# A two-helix minibinder against D-fructose-6-phosphate amidotransferase

The binder covers one helix and the neighbouring strands of D-fructose-6-phosphate amidotransferase from Alphaproteobacteria, a hydrophobic surface bordered by charged side chains.

Target sequence: MVALRETFSLPTFRPWRRKQRNGPRSEHRRENVAAYIVVDSAVHDLESFKAYSERVGAVLEAHGGKPIAVAEPEHLEGQWFPSRVVILEFPDEEAARGWYNSSEYQEIIPLRQRAAEDGLVLVRGL

Starting binder, 63 residues: QNPRSRSRRRLFAFLIFENLLDMLKEAIKEVERNGGSPEEVEEVKRLRREVEDALFRIFFFAQ

In silico complex, binder last:
């Protein structure tokens, strides 16, 4: 009658999963870890987007950003159907946030938002 | 190396973009004028894709 208790009570309930919490000195921010802005962009107003595209390159360079992918993606599976994917690489998260939050970029965001249905996310690299 | 070759490359890239955009605008006018055969509609879709590609490549490579 007792043979199953030890099997049932073993590692499935170990709380060590909580041990993975960030300590006070978490490495969640490391200076040489690249960061990426991933964009899904569906342009519907080419003239307004042209105005944005003429200005954004210099702002990217000023913050160390560079494009590493620009393409209409090949759909492989799932319910995600992006129109065009842009991947921008930055030296770190601080540079990517610095770009996005810069006054220079914020001034041209209305041109992008008027011209496209898009989403942007920041992803820390490994 | 010619110090103005980078400026000419940027101008050339913008001229190519402008030409593609003009072609797209003309293709759209053809659809509107003629009721849009399947071939005319596909040409508009193709040109739109090319204009969008050029837009994204210009700002990535012009710098």
């Amino acid at each position: 009658m007792v043979a199953l208790r030890e099997t049932f009570s073993l590692p499935t309930f170990r709380p060590w999963r909580r041990k993975q919490r960030n300590g006070p000195r978490s490495e969640h921010r490391r200076e040489n870890v690249a960061a990426y802005i991933v964009v899904d962009s569906a342009v519907h107003d080419l003239e307004s987007f042209k105005a944005y595209s003429e200005r954004v390159g210099a702002v990217l360079e000023a913050h160390g950003g560079k494009p590493i992918a620009v393409a209409e993606p090949e759909h492989l599976e799932g319910q995600w159907f992006p129109s065009r994917v842009v991947i921008l690489e930055f030296p770190d998260e601080e540079a990517a946030r610095g770009w996005y939050n810069s006054s220079e970029y914020q001034e041209i965001i209305p041109l992008r938002q008027r011209a496209a249905e898009d989403g942007l996310v920041l992803v820390r690299g490994l | 190396q010619n110090p103005r070759s980078r400026s000419r490359r940027r101008l050339f890239a913008f001229l190519i973009f402008e030409n593609l955009l003009d072609m797209l605008k003309e293709a759209i006018k053809e659809v509107e004028r003629n009721g849009g055969s399947p071939e005319e509609v596909e040409e508009v879709k193709r040109l739109r894709r090319e204009v969008e590609d050029a837009l994204f490549r210009i700002f990535f490579f012009a710098q």

The binder's first helix lies along the target helix, from Leu46 to Glu54. Its second helix reaches target Phe49, Val70 and Val86, with the target's Glu72 and Arg84 at the rim.

Every structure here is computed, and every gain, loss or lack of change is an estimate rather than a measurement. Each mutant is built from and compared with the reference, the best design so far.

## The aromatic core and the binder's C-terminal end

The first mutant combines L21M, F56W, F59W and F60V. Binder Leu21 rests on target Leu46, and binder Phe56 sits among target Ser41, Val43, Phe49, Val70, Arg84 and Val86. Binder Phe59 meets target Ser53 and Val56, while its neighbour Phe60 covers target Pro67 and Val70. Together the swaps are predicted to diminish binding, and no reliable bound structure emerges. Two tryptophans may be too bulky here, though no swap is tested alone.

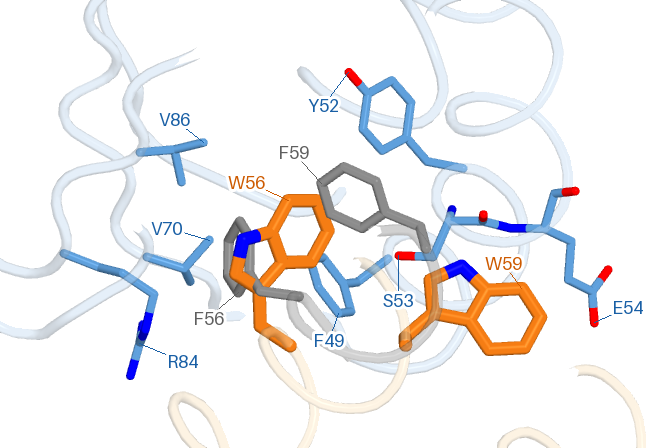
F56W and F59W near target Phe49, Ser53, Val70 and Arg84, with old side chains gray, new ones orange and target residues blue. In every panel, a dashed line is a polar contact in that particular model; the discussion ignores those that don't recur across predictions.

M23Q, R57A, F61Y and A62I replace residues with no lasting target contact. This mutant is predicted to boost binding and becomes the reference. The new side chains make no steady contacts either, but binder Arg6, Phe14 and Leu55 gain target Glu61, Lys50 and Leu46 respectively, while binder Leu21 leaves Leu46. The benefit may come from a shift in how the helices sit.

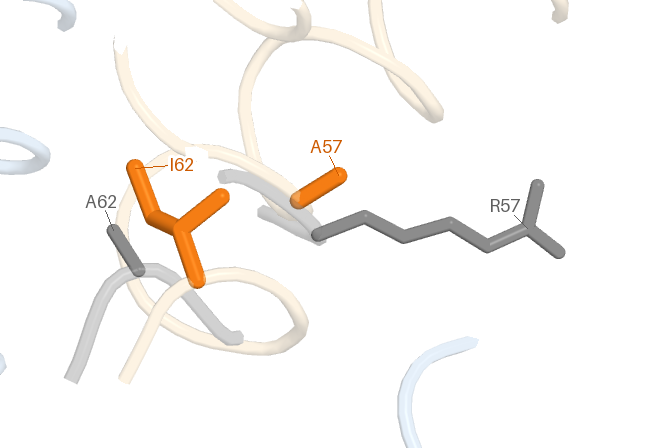
A62I and R57A, with no target residue close enough to draw.

## The rim around target Arg84 and Val43

Among the residues changed by S7R, A27V and R49K, only binder Arg49 reaches the target, grazing Glu72 and Arg84. Predicted binding diminishes sharply, and the binder cannot be placed with confidence. Such light contacts do not explain so large a loss.

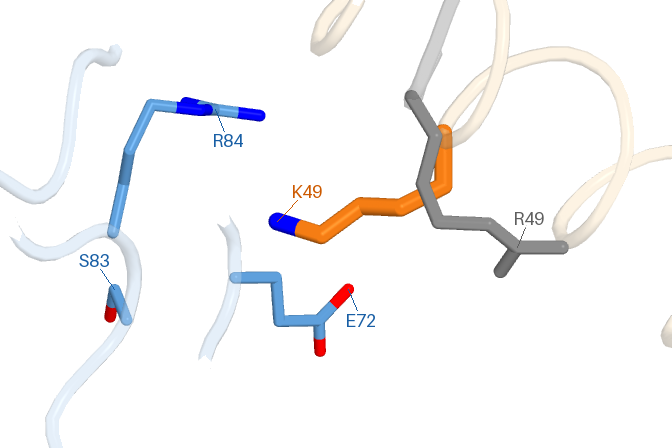
R49K beside target Glu72, Ser83 and Arg84.

R48K comes paired with I58T. Binder Arg48 hydrogen-bonds to the backbone of target Val43 and leans on Leu46, while binder Ile58 touches target Ser53. The pair is predicted to diminish binding, leaving the pose uncertain. Lysine may fail to reproduce arginine's reach and hydrogen bonding, but either swap could contribute.

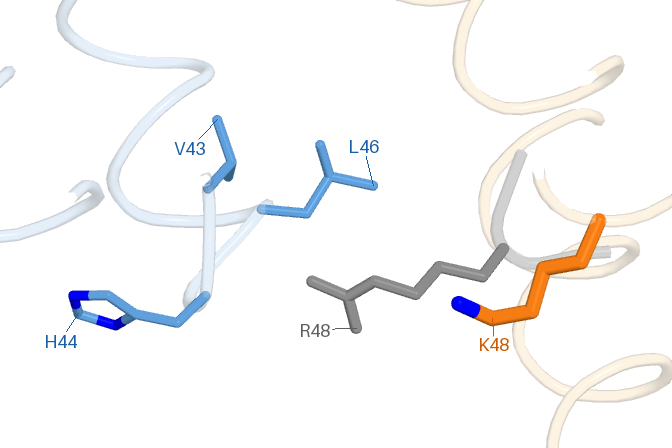
R48K beside target Val43, His44 and Leu46.

## The first helix near target Lys50

In P3A, E18D and D22P, the only original residue at the interface is binder Glu18, which brushes target Lys50. The swaps are predicted to boost binding, and all three carry forward. Asp18 forms a salt bridge with that lysine, suggesting that the shorter acid positions its charge better. Binder Ala3 and Pro22 stay off the target, although proline could reshape the helix.

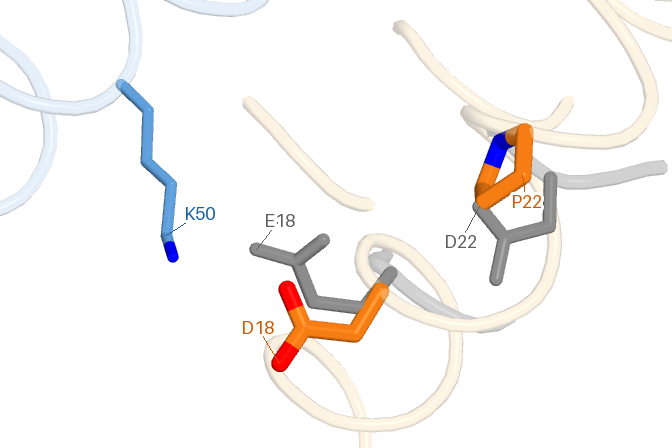
E18D and D22P with target Lys50.

L15A, N19V and V44I alter positions that have no regular target partner. They are predicted to diminish binding, so the reference stands. The replacements also stay clear, but binder Leu55 loses a backbone hydrogen bond to target Ser53 as binder Phe59 gains target Phe49. Altered packing within the binder is one possible cause.

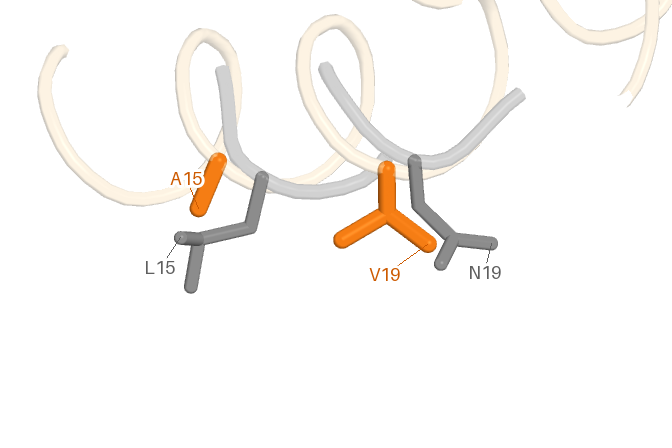
L15A and N19V, with no target residue in drawing range.

## The target's strands and the adjoining helix

F60I changes only the binder ring lying on target Pro67 and Val70. The swap is predicted to boost binding and joins the reference. Isoleucine keeps both partners, so a compact, branched side chain probably fits this patch better than a ring.

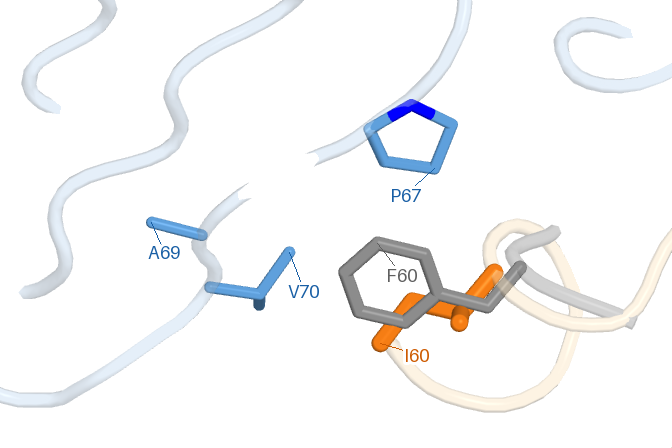
F60I against target Pro67, Ala69 and Val70.

The next mutant carries L24I, E52K and L55I. All three original residues touch target Leu46, binder Leu24 only lightly. Binder Glu52 also forms a salt bridge with target Arg84, and binder Leu55 meets target Phe49 and Lys50, with a backbone hydrogen bond to Ser53. The set is predicted to diminish binding greatly, and no dependable pose remains. Lysine may repel Arg84, and beta-branched isoleucine may fit poorly where leucine sits.

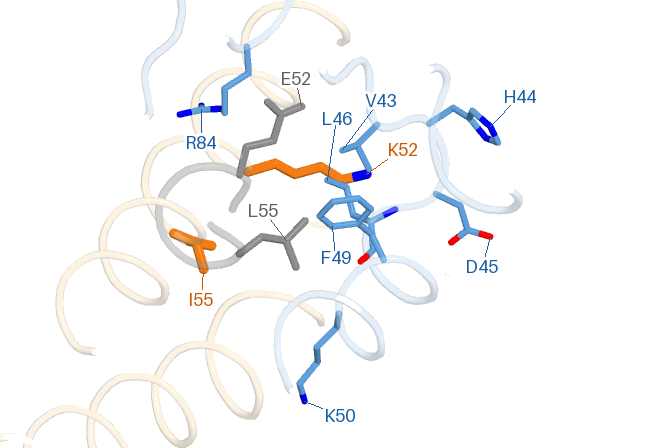
L55I and E52K laid onto the reference pose, near target Leu46, Phe49, Lys50 and Arg84.

## Along the target helix and beside Arg84

R8A trims a binder arginine that has no stable hold on the target. Predicted binding is essentially unchanged, and the swap is not kept. Alanine makes no contact either, consistent with a position outside the interface.

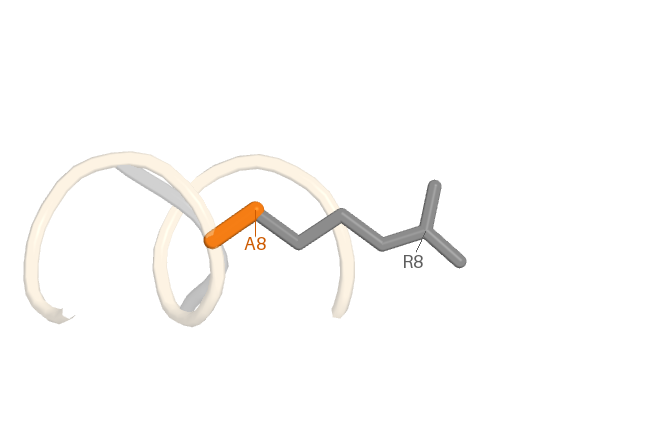
R8A, with no target residue near enough to show.

N2S, K25H, V41E and I58T arrive together. Binder Lys25 forms a salt bridge with target Glu47, binder Ile58 lies against target Ser53 and Glu54, and the other two lack steady partners. A boost in binding is predicted, making this the reference. Binder His25 gives up the bridge, while binder Thr58 hydrogen-bonds to target Ser53. Binder Arg10 and Phe14 also engage that serine, and binder Glu52 and Leu55 release target Leu46. A closer fit around Ser53 may outweigh the losses. Since I58T is tolerated here, R48K becomes the likelier cause of the earlier pair's decline.

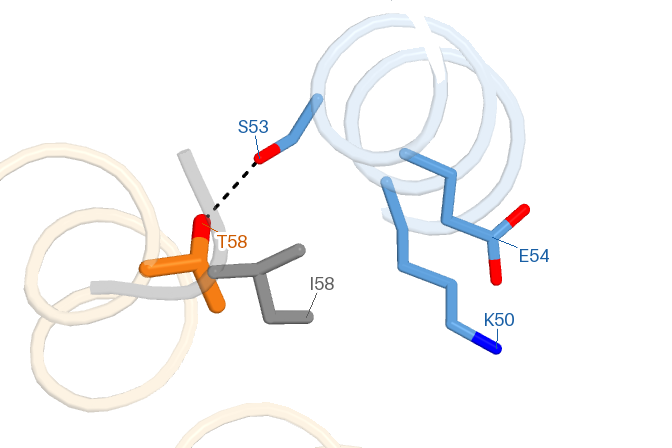
I58T beside target Lys50, Ser53 and Glu54.

F17Q, V51F and E52I all fall in the interface. Binder Phe17 and Val51 share target Leu46, Phe17 also covers target Lys50, and binder Glu52 pairs with target Arg84. Binding is predicted to diminish steeply, with no trustworthy placement of the binder. Removing one ring, crowding in another and losing a polar residue could each contribute.

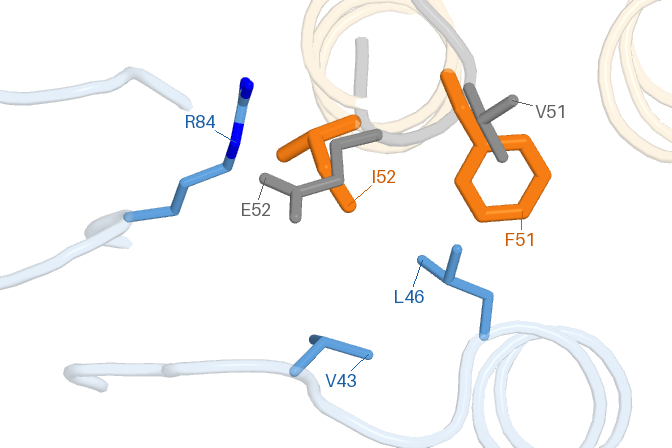
E52I and V51F overlaid on the reference pose, with target Val43, Leu46 and Arg84.

E52Q alone removes the charge from the binder's glutamate facing target Arg84. It is predicted to leave binding about the same, and the reference keeps Glu52. Glutamine only skims target Val43, Leu46 and Arg84. This salt bridge therefore seems dispensable, and its loss alone is unlikely to explain the mutants containing E52K or E52I.

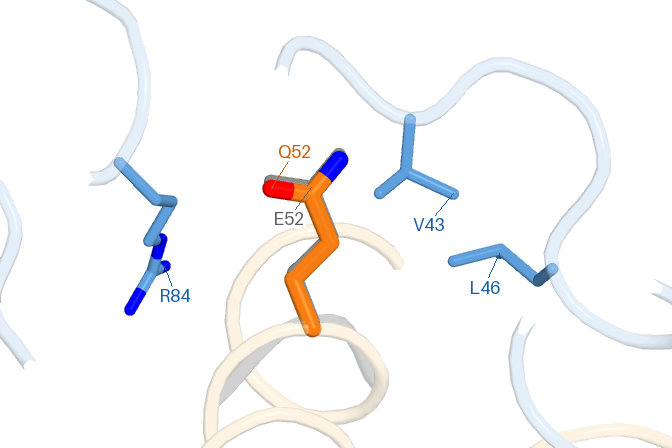
E52Q near target Val43, Leu46 and Arg84.

L21R and V51M change two binder residues now resting on target Leu46, with Leu21 also touching target Glu47. The pair is predicted to boost binding and is carried forward. Binder Arg21 forms a salt bridge with Glu47, despite lying near the positive target Lys50, and binder Met51 keeps the Leu46 contact. Elsewhere, binder Phe17 gains Glu47, binder Ile62 and Gln63 reach target Glu61, and binder Thr58 loses its hydrogen bond. The new charge pair plausibly helps, though its effect cannot be separated from methionine's.

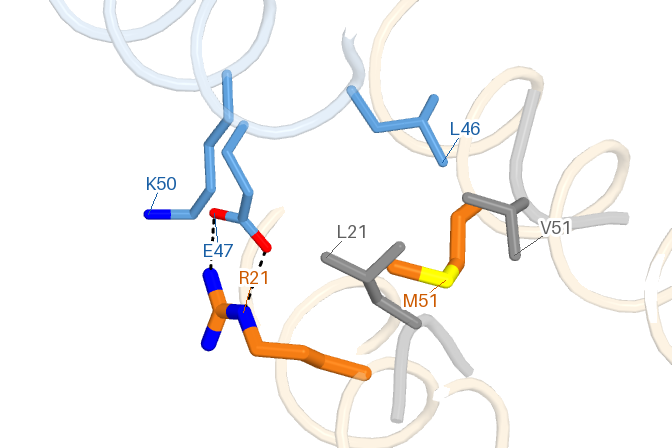
L21R and V51M with target Leu46, Glu47 and Lys50.

With F14I, L24T and E52Y, the affected contacts are binder Phe14 on target Lys50, Ser53 and Glu54, binder Leu24 lightly on target Leu46, and binder Glu52 on target Val43 and Arg84. This mutant is predicted to diminish binding severely, and its pose is unresolved. Isoleucine may cover too little of the target helix, or tyrosine may crowd the rim.

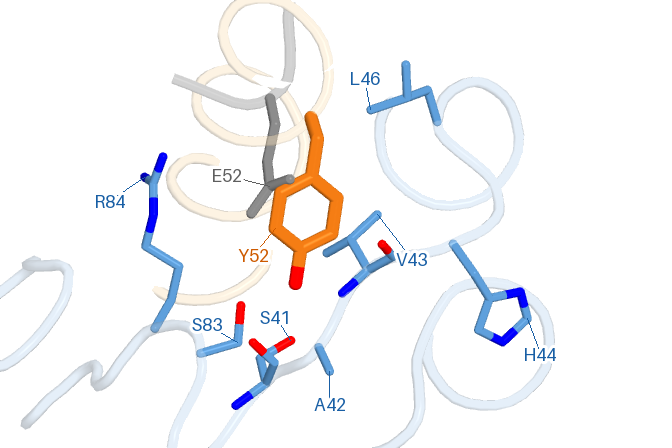
E52Y superimposed on the reference pose, near target Val43, Leu46 and Arg84.

## The hydrophobic patch around target Phe49 and Val70

L55F, F56M, I60A and Q63K span the second helix and tail. Binder Leu55 touches target Phe49 and Lys50, binder Phe56 sits between Phe49 and the strands, binder Ile60 covers target Val70, and binder Gln63 engages target Glu61, Gly65 and Lys66. The swaps are predicted to diminish binding greatly, yielding no credible complex. Redistributing bulk probably spoils the fit, even though the three helix positions remain hydrophobic.

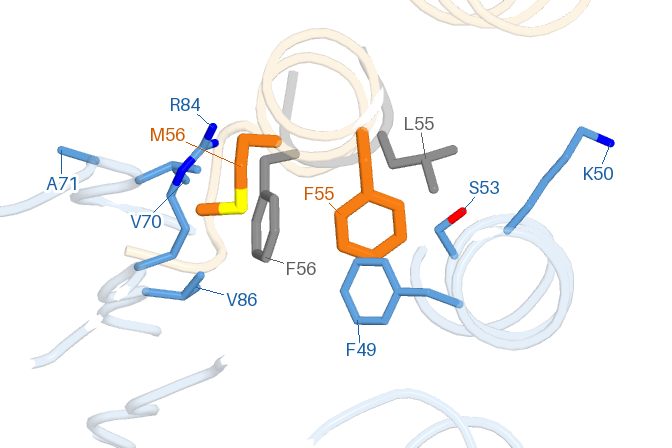
F56M and L55F placed on the reference pose, among target Phe49, Lys50, Val70 and Val86.

D18Q, F56Y and F59R change the acid paired with target Lys50, the ring against the target's strands, and the ring on target Phe49, Tyr52, Ser53 and Val56. Computed binding diminishes by a wide margin, and the binder's position is uncertain. Burying a hydroxyl and a charge is likely to be costly, and losing the acid may add to the penalty.

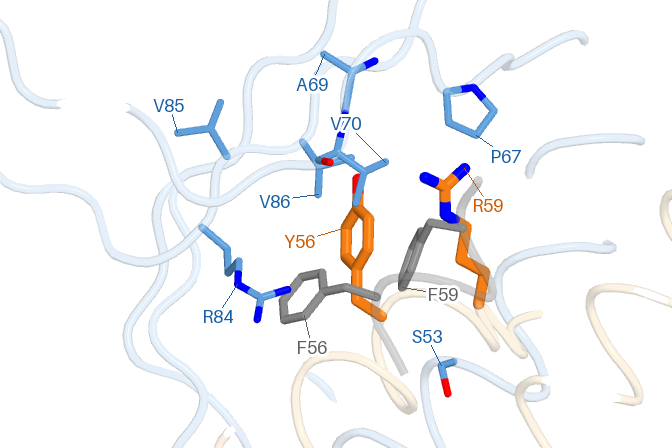
F59R and F56Y laid over the reference pose, near target Ser53, Pro67, Val70 and Arg84.

## The interface as a whole

The best design is the reference produced by L21R and V51M. It is predicted to bind far better than the start, with a confidently modelled interface.

Final binder: QSARSRSRRRLFAFLIFDNLRPQLHEAIKEVERNGGSPEEEEEVKRLRREMEDALFATFIYIQ

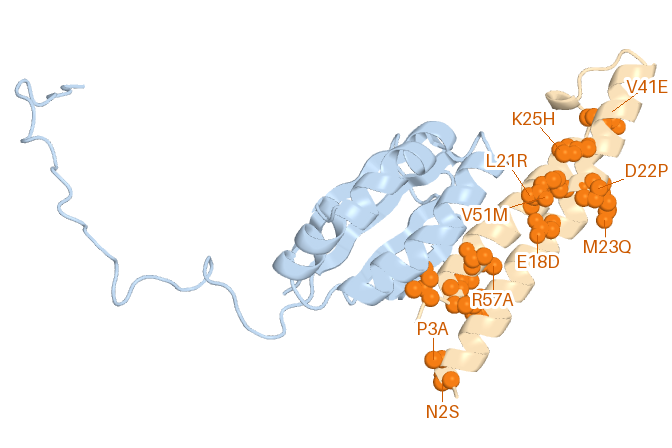
The final complex, with the target pale blue, the binder pale orange and side chains that differ from the start as orange spheres.

The predictions favor a hydrophobic core of binder Leu55, Phe56 and Phe59 around target Phe49. Beside it, binder position 60 prefers isoleucine to phenylalanine against target Val70, the only gain traced to a single swap. Binder Phe14 and Phe17 cover the target helix, Met51 adds hydrophobic contact, and Ile62 and Gln63 extend the footprint.

At the rim, the favored design pairs binder Asp18 with target Lys50, binder Arg21 with target Glu47, binder Arg49 with target Glu72, and binder Glu52 and Asp53 with target Arg84. Binder Arg48 hydrogen-bonds to the target backbone, and position 52 accepts glutamine about as well as glutamate.

The predictions argue against resizing the core phenylalanines or making them polar, replacing binder Phe14, Phe17 or Leu55, shortening binder Arg48 or Arg49 to lysine, and putting a positive or bulky hydrophobic residue at binder position 52. These cautions all come from combined swaps, so each is tentative for any one position.